# Fitting an antibody to a GIY-YIG domain-containing protein

Let me begin with a tyrosine. It sat on a strand of our target, a GIY-YIG domain-containing protein from the bacterial candidate phyla, with the heavy-chain loops of an antibody Fv gathered around it.

Here is the target: MYYVYILFSKKDGNLYIGYTNDLKRRLREHKSGQSIATRNRLPLLLIHYESYLKWSDAKRREKFLKGGKGRAEFKIQLQDILRELGYKHL

And here is the starting antibody: VH: EVQLVQSGAEVKKPGSSVKVSCKASGGSFRNNFISWVRQAPGQGLEWMGGILVIVDLTNYAQKFQGRVTITADESTSTAYMELSSLRSEDTAVYYCARSVKKGYFWYVDSWGQGTLVTVSS VL: NFMLTQPHSVSESPGKTVTISCTRSSGSISVNPIYWYQQRPGSAPTTVIYRNFNLFSGVPDRFSGSIDSSSNSASLTISGLKTEDEADYYCQSSVHPFYKWVFGGGTKLTVL

Backbone model:
């Protein structure tokens, strides 16, 4: 099982999108500052995740969500949580 | 069909703690969000907090922060809510509720039968 | 922060239609989805409506949910009212998936 996930940074008001084969381990790494990409952006809040049987489908989904069309999708679909949290780019 | 079965009624003294269990049968416990909601006699529903089991992510209502601890055990498909420093106003029926994910959204698909906790001196 | 306000009680005769309101105190009712739960006396709650207007599995289609932006409220409507509909009804809004849940105060529906 492979996961695509979206984190919100309370520090900078922006998002992080990633994928992993172990969501629990990866979130612990983010929280503990072990991820270079996010250690200066703590605290982080998990706002969405998806699961895929194939890693290539998860990787394709992550790439899509990082692009303009994917951002448009989750801004609409997650507008409630993003507005609550004060996401900058609504 | 998913069922949530809670532990039995408890009588507690002020200042003590209570730990209520919520065992899930059927479905994937790992992918659930388990909420705890209480109802004092003659009162409405009050959210206490919940846990996203897959990652042990907990959120607590501000009113209960510091007194409530919510945990989950995947091996037994059981969630727990522990409330400490009990007072008489904590007398209530305590419910667990299971939320499941559909696409981007979550909704409650089942509730436990409730656990009466009576706090009396 | 916002509150959800419901009438304390409503009553109506069998076969008629009743509407239970759920008014949001601040911010738009349209921003966060509304959920409805039924609680019969002595029983646990059960889900009736999720995300404003979607019927939960097994709920009769005489139940419906709606949103009214002009009154900043959500509504649960029960047509063809039956005596078994006598229950407490709660609206709820949440900053899903794992954030603060807000319940309305509950409405006691009496079927006379």
């Amino acid at each position: 099982m492979y996961y695509v996930y979206i984190l919100f940074s309370k520090k900078d008001g922006n998002l992080y999108i990633g994928y992993t084969n172990d969501l629990k381990r990866r979130l612990r790494e983010h929280k503990s500052g072990q991820s270079i990409a996010t250690r200066n952006r703590l605290p982080l809040l998990l706002i969405h995740y998806e699961s895929y049987l194939k890693w290539s489908d998860a990787k394709r989904r992550e790439k899509f969500l990082k692009g303009g069309k994917g951002r448009a999708e989750f801004k609409i679909q997650l507008q409630d949580i993003l507005r609550e949290l004060g996401y900058k780019h609504l | 069909e998913v069922q949530l079965v809670q532990s039995g009624a408890e009588v507690k003294k002020p200042g003590s703690s209570v730990k209520v269990s919520c065992k899930a049968s059927g479905g994937s416990f790992r992918n659930n969000f388990i909420s705890w909601v209480r109802q004092a006699p003659g009162q409405g529903l009050e959210w206490m907090g919940g846990i996203l089991v897959i990652v042990d992510l907990t959120n607590y209502a501000q009113k209960f922060q510091g007194r409530v601890t919510i945990t989950a055990d995947e091996s037994t498909s059981t969630a727990y809510m522990e409330l400490s420093s009990l007072r008489s106003e904590d007398t209530a029926v305590y419910y667990c509720a299971r939320s499941v994910k559909k696409g981007y959204f979550w909704y409650v698909d089942s509730w436990g039968q409730g656990t009466l906790v009576t706090v009396s001196s | 922060n916002f509150m959800l306000t419901q009438p304390h009680s409503v009553s109506e005769s069998p076969g008629k239609t009743v509407t239970i309101s759920c008014t949001r105190s601040s911010g738009s009712i349209s921003v966060n989805p509304i959920y409805w739960y039924q609680q019969r006396p002595g029983s646990a709650p059960t889900t009736v409506i999720y995300r404003n207007f979607n019927l939960f599995s097994g709920v009769p289609d005489r139940f419906s949910g709606s949103i009214d932006s002009s009154s900043n409220s959500a509504s649960l409507t029960i047509s063809g009212l039956k005596t078994e509909d006598e229950a407490d009804y709660y609206c709820q809004s949440s900053v899903h998936p794992f954030y603060k849940w807000v319940f309305g105060g509950g409405t006691k529906l009496t079927v006379l």

That tyrosine was target Y49, and heavy L52, I54, K101 and W106 all lay against it. The light chain, meanwhile, met a helical stretch of the target from D80 to L85.

I will always call antibody residues heavy or light, numbered sequentially along each chain. Every structure and outcome here was computed, and none was measured. Each design was made from the best one so far, the parent sequence, and compared with it.

## 1. Heavy N31H and light S30N

We began with N to H at heavy position 31 and S to N at light position 30. The predicted binding outlook was positive, and this became the parent sequence.

In CDR-H1, the asparagine had only grazed target Y49, whereas histidine hydrogen-bonded to it. In CDR-L1, light N30 stayed peripheral, brushing target D80 and R83, while light V31 gained contact with target E84. The hydrogen bond was a plausible cause, though the replacements came together.

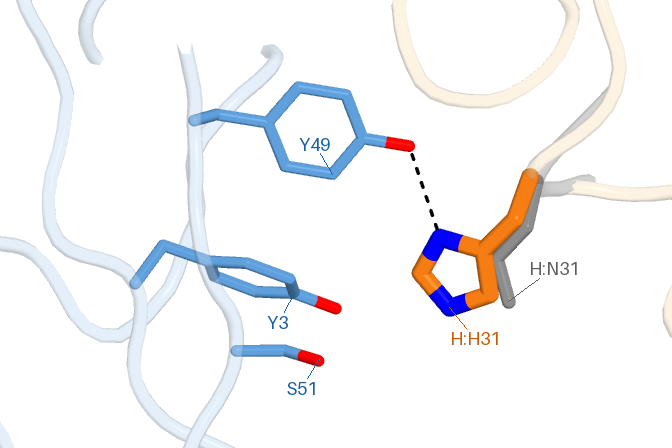
Heavy N31H is shown near target Y3, Y49 and S51, with the old side chain gray, the new one orange and the target residues blue. Here and below, any dashes link polar atoms that lie close in one sampled model; only those that persist from model to model count as bonds in the text.

## 2. Heavy L52W and Y104K

Next came L to W at heavy position 52 and Y to K at heavy position 104. My guess from the prediction was that they greatly weakened binding, and the parent sequence stayed.

No reliable complex emerged, so consider what was removed. Heavy Y104, in CDR-H3, had nestled among target H48, E73, F74, Q77 and L78, hydrogen-bonding to R61 and E73. Lysine probably could not fill in for that ring, although the tryptophan in CDR-H2 may also have hurt.

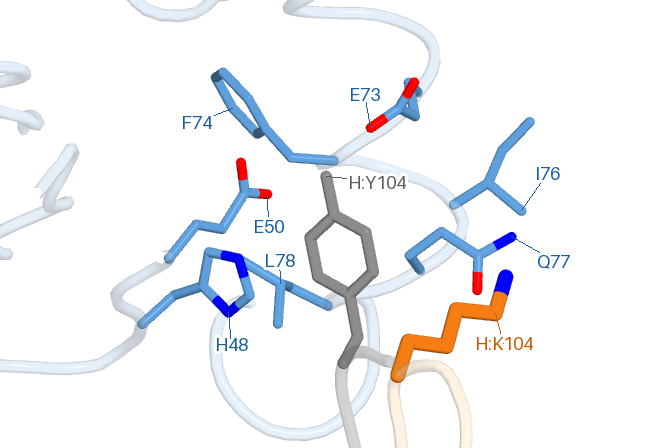
Heavy Y104K is laid onto the parent sequence's pose, near target H48, E73, F74, Q77 and L78.

## 3. Light S28R

Under S to R at light position 28, predicted binding was essentially unaffected. Neither side chain kept a lasting contact with the target, so the added charge in CDR-L1 apparently had no partner. The replacement was not kept.

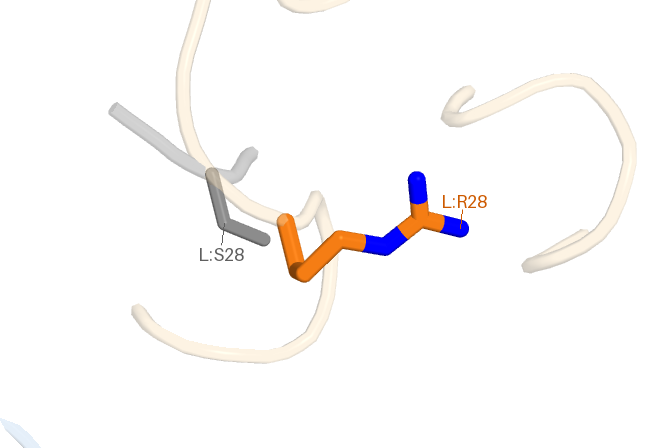
Light S28R is shown with no target residue close enough to draw.

## 4. Heavy L52N and light V95Y

Relative to the parent sequence, L to N at heavy position 52 with V to Y at light position 95 sharply weakened the modelled association. Both were dropped.

Light V95, in CDR-L3, had rested against target I81 and E84, and heavy L52 had skimmed target L46 and Y49. The new arrangement was uncertain, so I could only suspect crowding by tyrosine, or a polar asparagine ill-suited to a greasy surface.

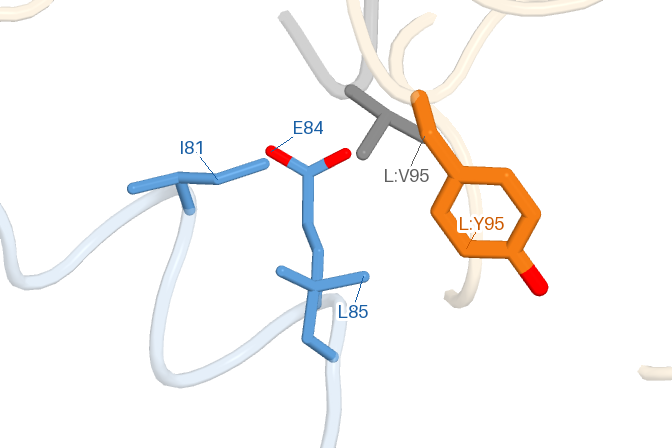
Light V95Y is shown beside target I81, E84 and L85.

## 5. Light R51Y and Y99D

On this prediction, R to Y at light position 51 with Y to D at light position 99 would make binding much weaker. The parent sequence stood.

Light R51, in CDR-L2, had formed a salt bridge with target D80, and light Y99 had leaned on target L45. The variant could not be placed with confidence, but tyrosine cannot supply that positive charge, and aspartate is a poor partner for leucine. Either might have mattered.

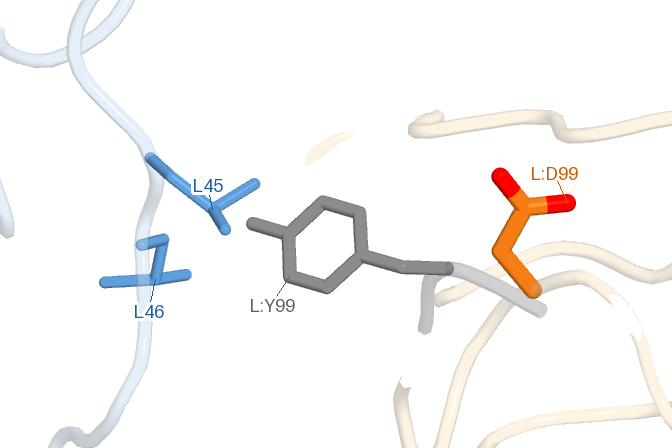
Light Y99D is shown beside target L45 and L46.

## 6. Heavy L52W and light N30Y

The design containing L to W at heavy position 52 and N to Y at light position 30 was predicted to bind far more loosely, and was set aside.

The original residues had made only glancing contact, heavy L52 with target L46 and Y49, and light N30 with target D80 and R83. Without a trustworthy new pose, the contacts did not explain the loss. Perhaps there was little room for large rings.

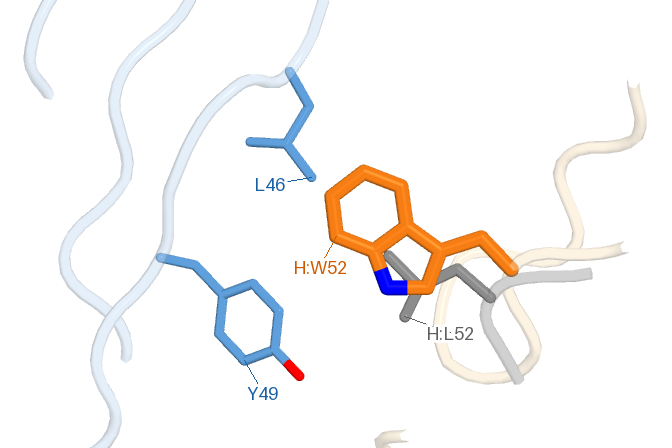
Heavy L52W is shown beside target L46 and Y49.

## 7. Heavy H31N and light V31L

For H to N at heavy position 31 with V to L at light position 31, the computed binding outlook was negative. Neither was carried forward.

Returning to asparagine gave up the hydrogen bond to target Y49, while the leucine lay against target R83 where valine had met E84. This fitted a useful role for heavy H31, again without isolating it.

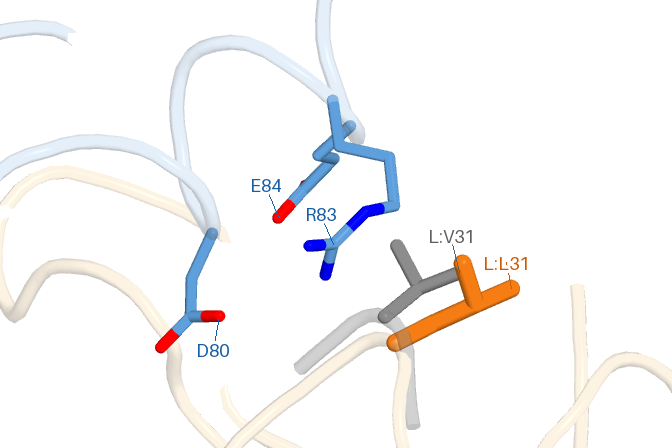
Light V31L is shown beside target D80, R83 and E84.

## 8. Light P33N and H96I

Now take P to N at light position 33 and H to I at light position 96. My reading of the prediction was that they strengthened binding, and this became the parent sequence.

Light H96 had touched target I47 and I81 and hydrogen-bonded to the I47 backbone. Isoleucine instead settled against target I81 and L85. Light N33 made less contact with target D80 than proline had, and light V31 left target E84. I inferred that matching a hydrophobic side chain to a hydrophobic helix face may have outweighed those losses.

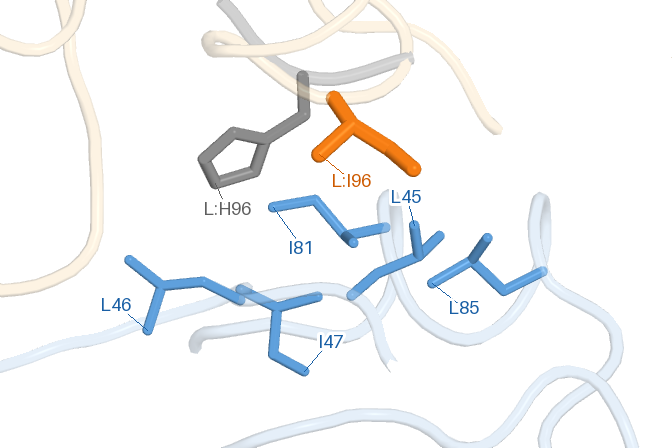
Light H96I is shown among target L45, L46, I47, I81 and L85.

## 9. Heavy W106S

Under W to S at heavy position 106, predicted binding was worse, so tryptophan stayed.

Its broad ring had lain against target Y49, whereas serine made no lasting contact. Light F98 also lost target L46, although light P97 gained target I81. Because this replacement came alone, it argued directly for a large side chain here.

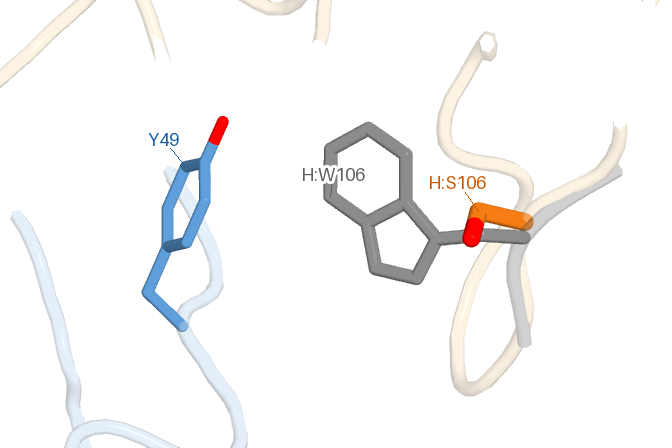
Heavy W106S is shown beside target Y49.

## 10. Light N33Y and I96S

Compared with the parent sequence, N to Y at light position 33 with I to S at light position 96 greatly weakened the predicted association. Both were discarded.

The tyrosine pressed against target D80 and hydrogen-bonded to it, and light V31 shifted from target R83 to E84. But serine lost target L85 and scarcely reached I81. A new hydrogen bond, it seemed, was no guarantee when hydrophobic contact was lost alongside it.

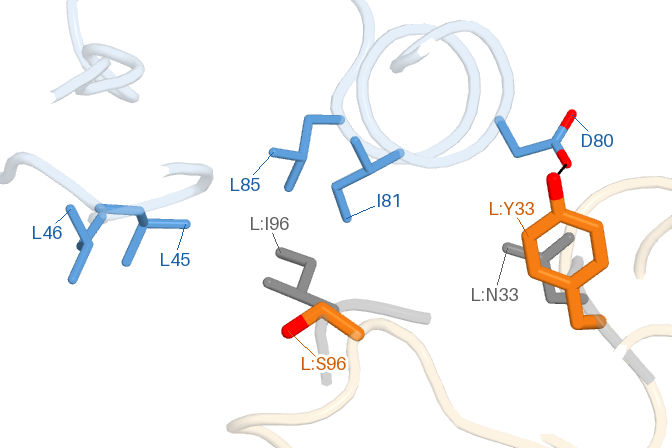
Light I96S and N33Y are shown with target L45, L46, D80, I81 and L85.

## 11. Heavy L52I and I54F

By this calculation, L to I at heavy position 52 with I to F at heavy position 54 would make binding far weaker. The parent sequence remained.

Heavy I52 only brushed target Y49, while heavy F54 kept target Y3 and Y49 and added L23. Now look at the neighbours. Heavy D56 lost its salt bridge to target K24, and the hydrogen bond from heavy H31 to target Y49 gave way to one involving backbone. The altered shapes may have displaced these loops.

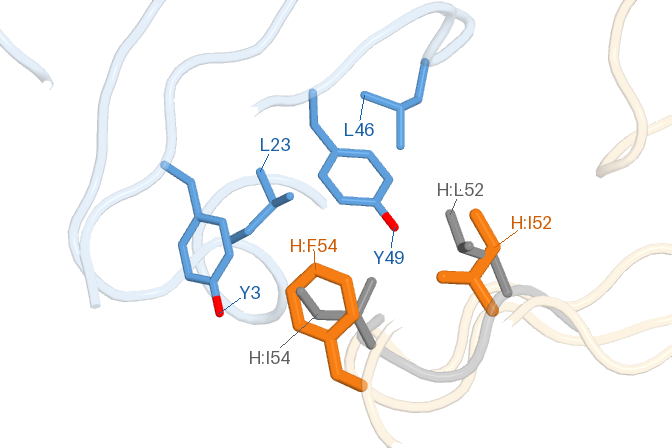
Heavy I54F and L52I are shown with target Y3, L23, L46 and Y49.

## 12. Light V31L and I96Y

The design containing V to L at light position 31 and I to Y at light position 96 bound much more loosely in the model, and was not kept.

Leucine still met target R83. Tyrosine reached target L45, E84 and L85, with a backbone hydrogen bond to E84, but left I81. Light N32 gained a hydrogen bond to target E84, while light R24 lost its salt bridge there and light F98 lost target L46. I suspected that the larger ring forced a costly rearrangement.

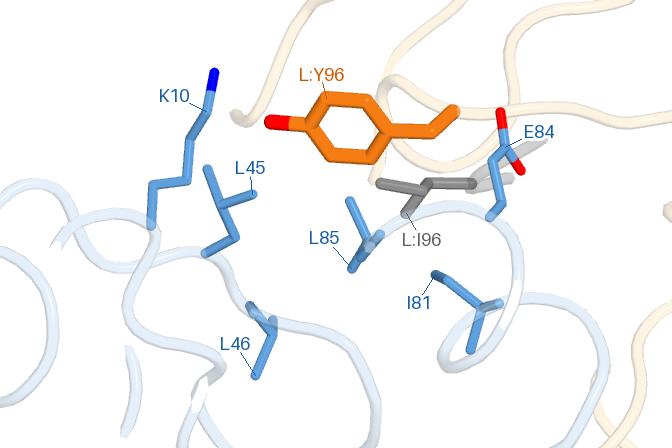
Light I96Y is shown near target L45, L46, I81, E84 and L85.

## 13. Light N30G

For N to G at light position 30, the predicted binding outlook was favorable, and this became the parent sequence.

Glycine, like asparagine, hardly touched target D80. Its neighbours changed, however. Light V31 moved from target R83 to Q79 and gained a backbone hydrogen bond to D80, against which light N33 now settled too. Glycine allows backbone angles that other residues resist, and probably let CDR-L1 fit the helix more closely.

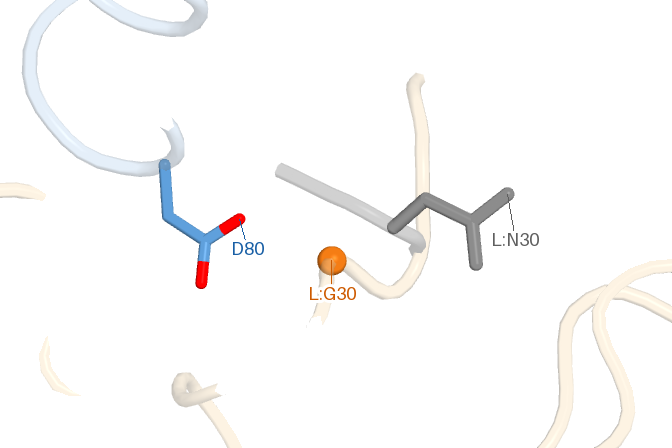
Light N30G is shown beside target D80.

## 14. Heavy I54W and light V31Y

Then came I to W at heavy position 54 and V to Y at light position 31. My guess from the model was that they weakened binding severely, and neither was retained.

Tryptophan added target L23, as phenylalanine had, but heavy H31 lost its hydrogen bond to target Y49, and heavy L52 and D56 lost packing. Light Y31 kept the backbone bond to target D80 but left Q79. Gains at heavy K101 and light V95 apparently did not compensate.

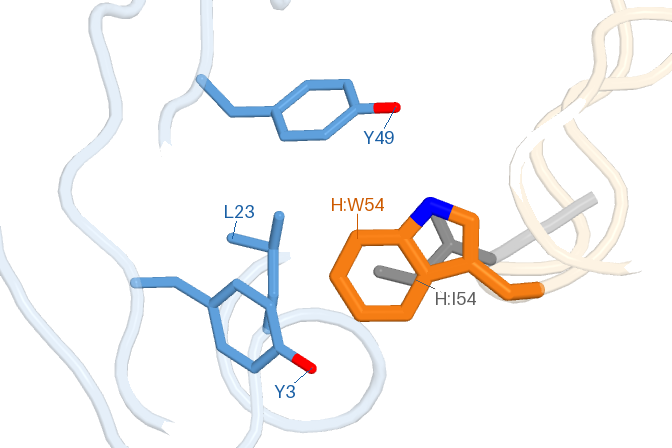
Heavy I54W is shown beside target Y3, L23 and Y49.

## 15. Heavy I54D

Under I to D at heavy position 54, predicted binding was far worse, so isoleucine stayed.

Aspartate still touched target Y3 and even hydrogen-bonded to it, but lost Y49, and heavy H31 lost its hydrogen bond there as well. Placing a charge against this aromatic patch probably cost more than the new bond returned.

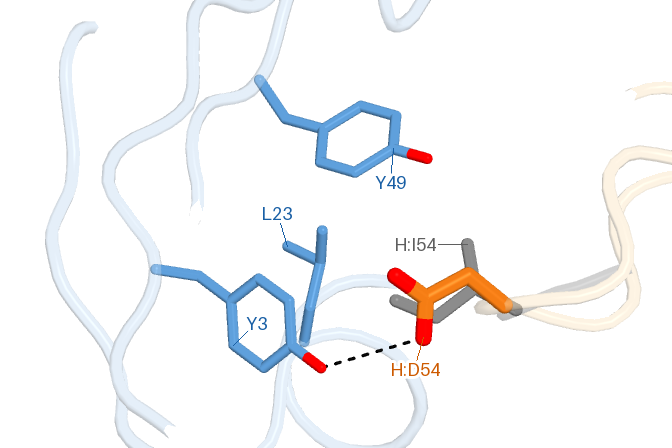
Heavy I54D is shown beside target Y3, L23 and Y49.

## What this target wanted

The best overall was design 13, carrying heavy N31H and light S30G, P33N and H96I. It was predicted to bind far better than the start, with a confidently modelled interface.

Here is its sequence: VH: EVQLVQSGAEVKKPGSSVKVSCKASGGSFRHNFISWVRQAPGQGLEWMGGILVIVDLTNYAQKFQGRVTITADESTSTAYMELSSLRSEDTAVYYCARSVKKGYFWYVDSWGQGTLVTVSS VL: NFMLTQPHSVSESPGKTVTISCTRSSGSIGVNNIYWYQQRPGSAPTTVIYRNFNLFSGVPDRFSGSIDSSSNSASLTISGLKTEDEADYYCQSSVIPFYKWVFGGGTKLTVL

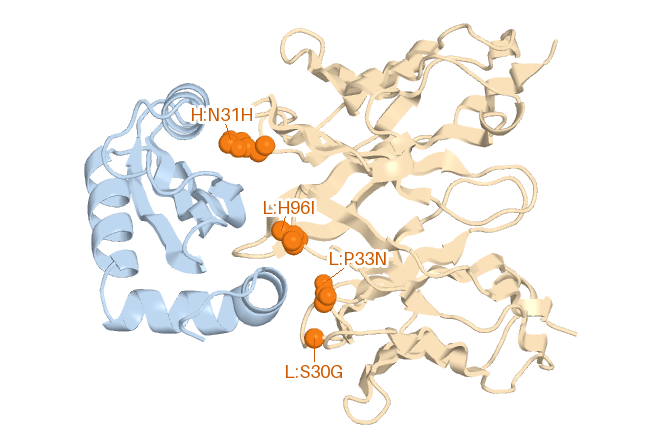
The whole final complex is shown with the target pale blue, the antibody pale orange and the side chains that differ from the start as orange spheres.

So what should you take home? Around target Y49, the predictions favored a hydrogen-bonding histidine at heavy 31, leucine at heavy 52, isoleucine at heavy 54 and tryptophan at heavy 106. Only the last two were tested alone. The best design also kept aromatic heavy Y104 near target F74, and acidic heavy D56 against target K24.

Along the target's D80 to L85 stretch, the predictions favored flexible glycine at light 30 and, on the evidence of paired replacements, modest hydrophobic side chains at light 31, 95 and 96.

They disfavored aspartate at heavy 54, serine at heavy 106, and every design that put a large ring at heavy 52 or 54 or at light 30, 31, 33, 95 or 96. When you judge a replacement, look at what its neighbours lose as well as what it gains.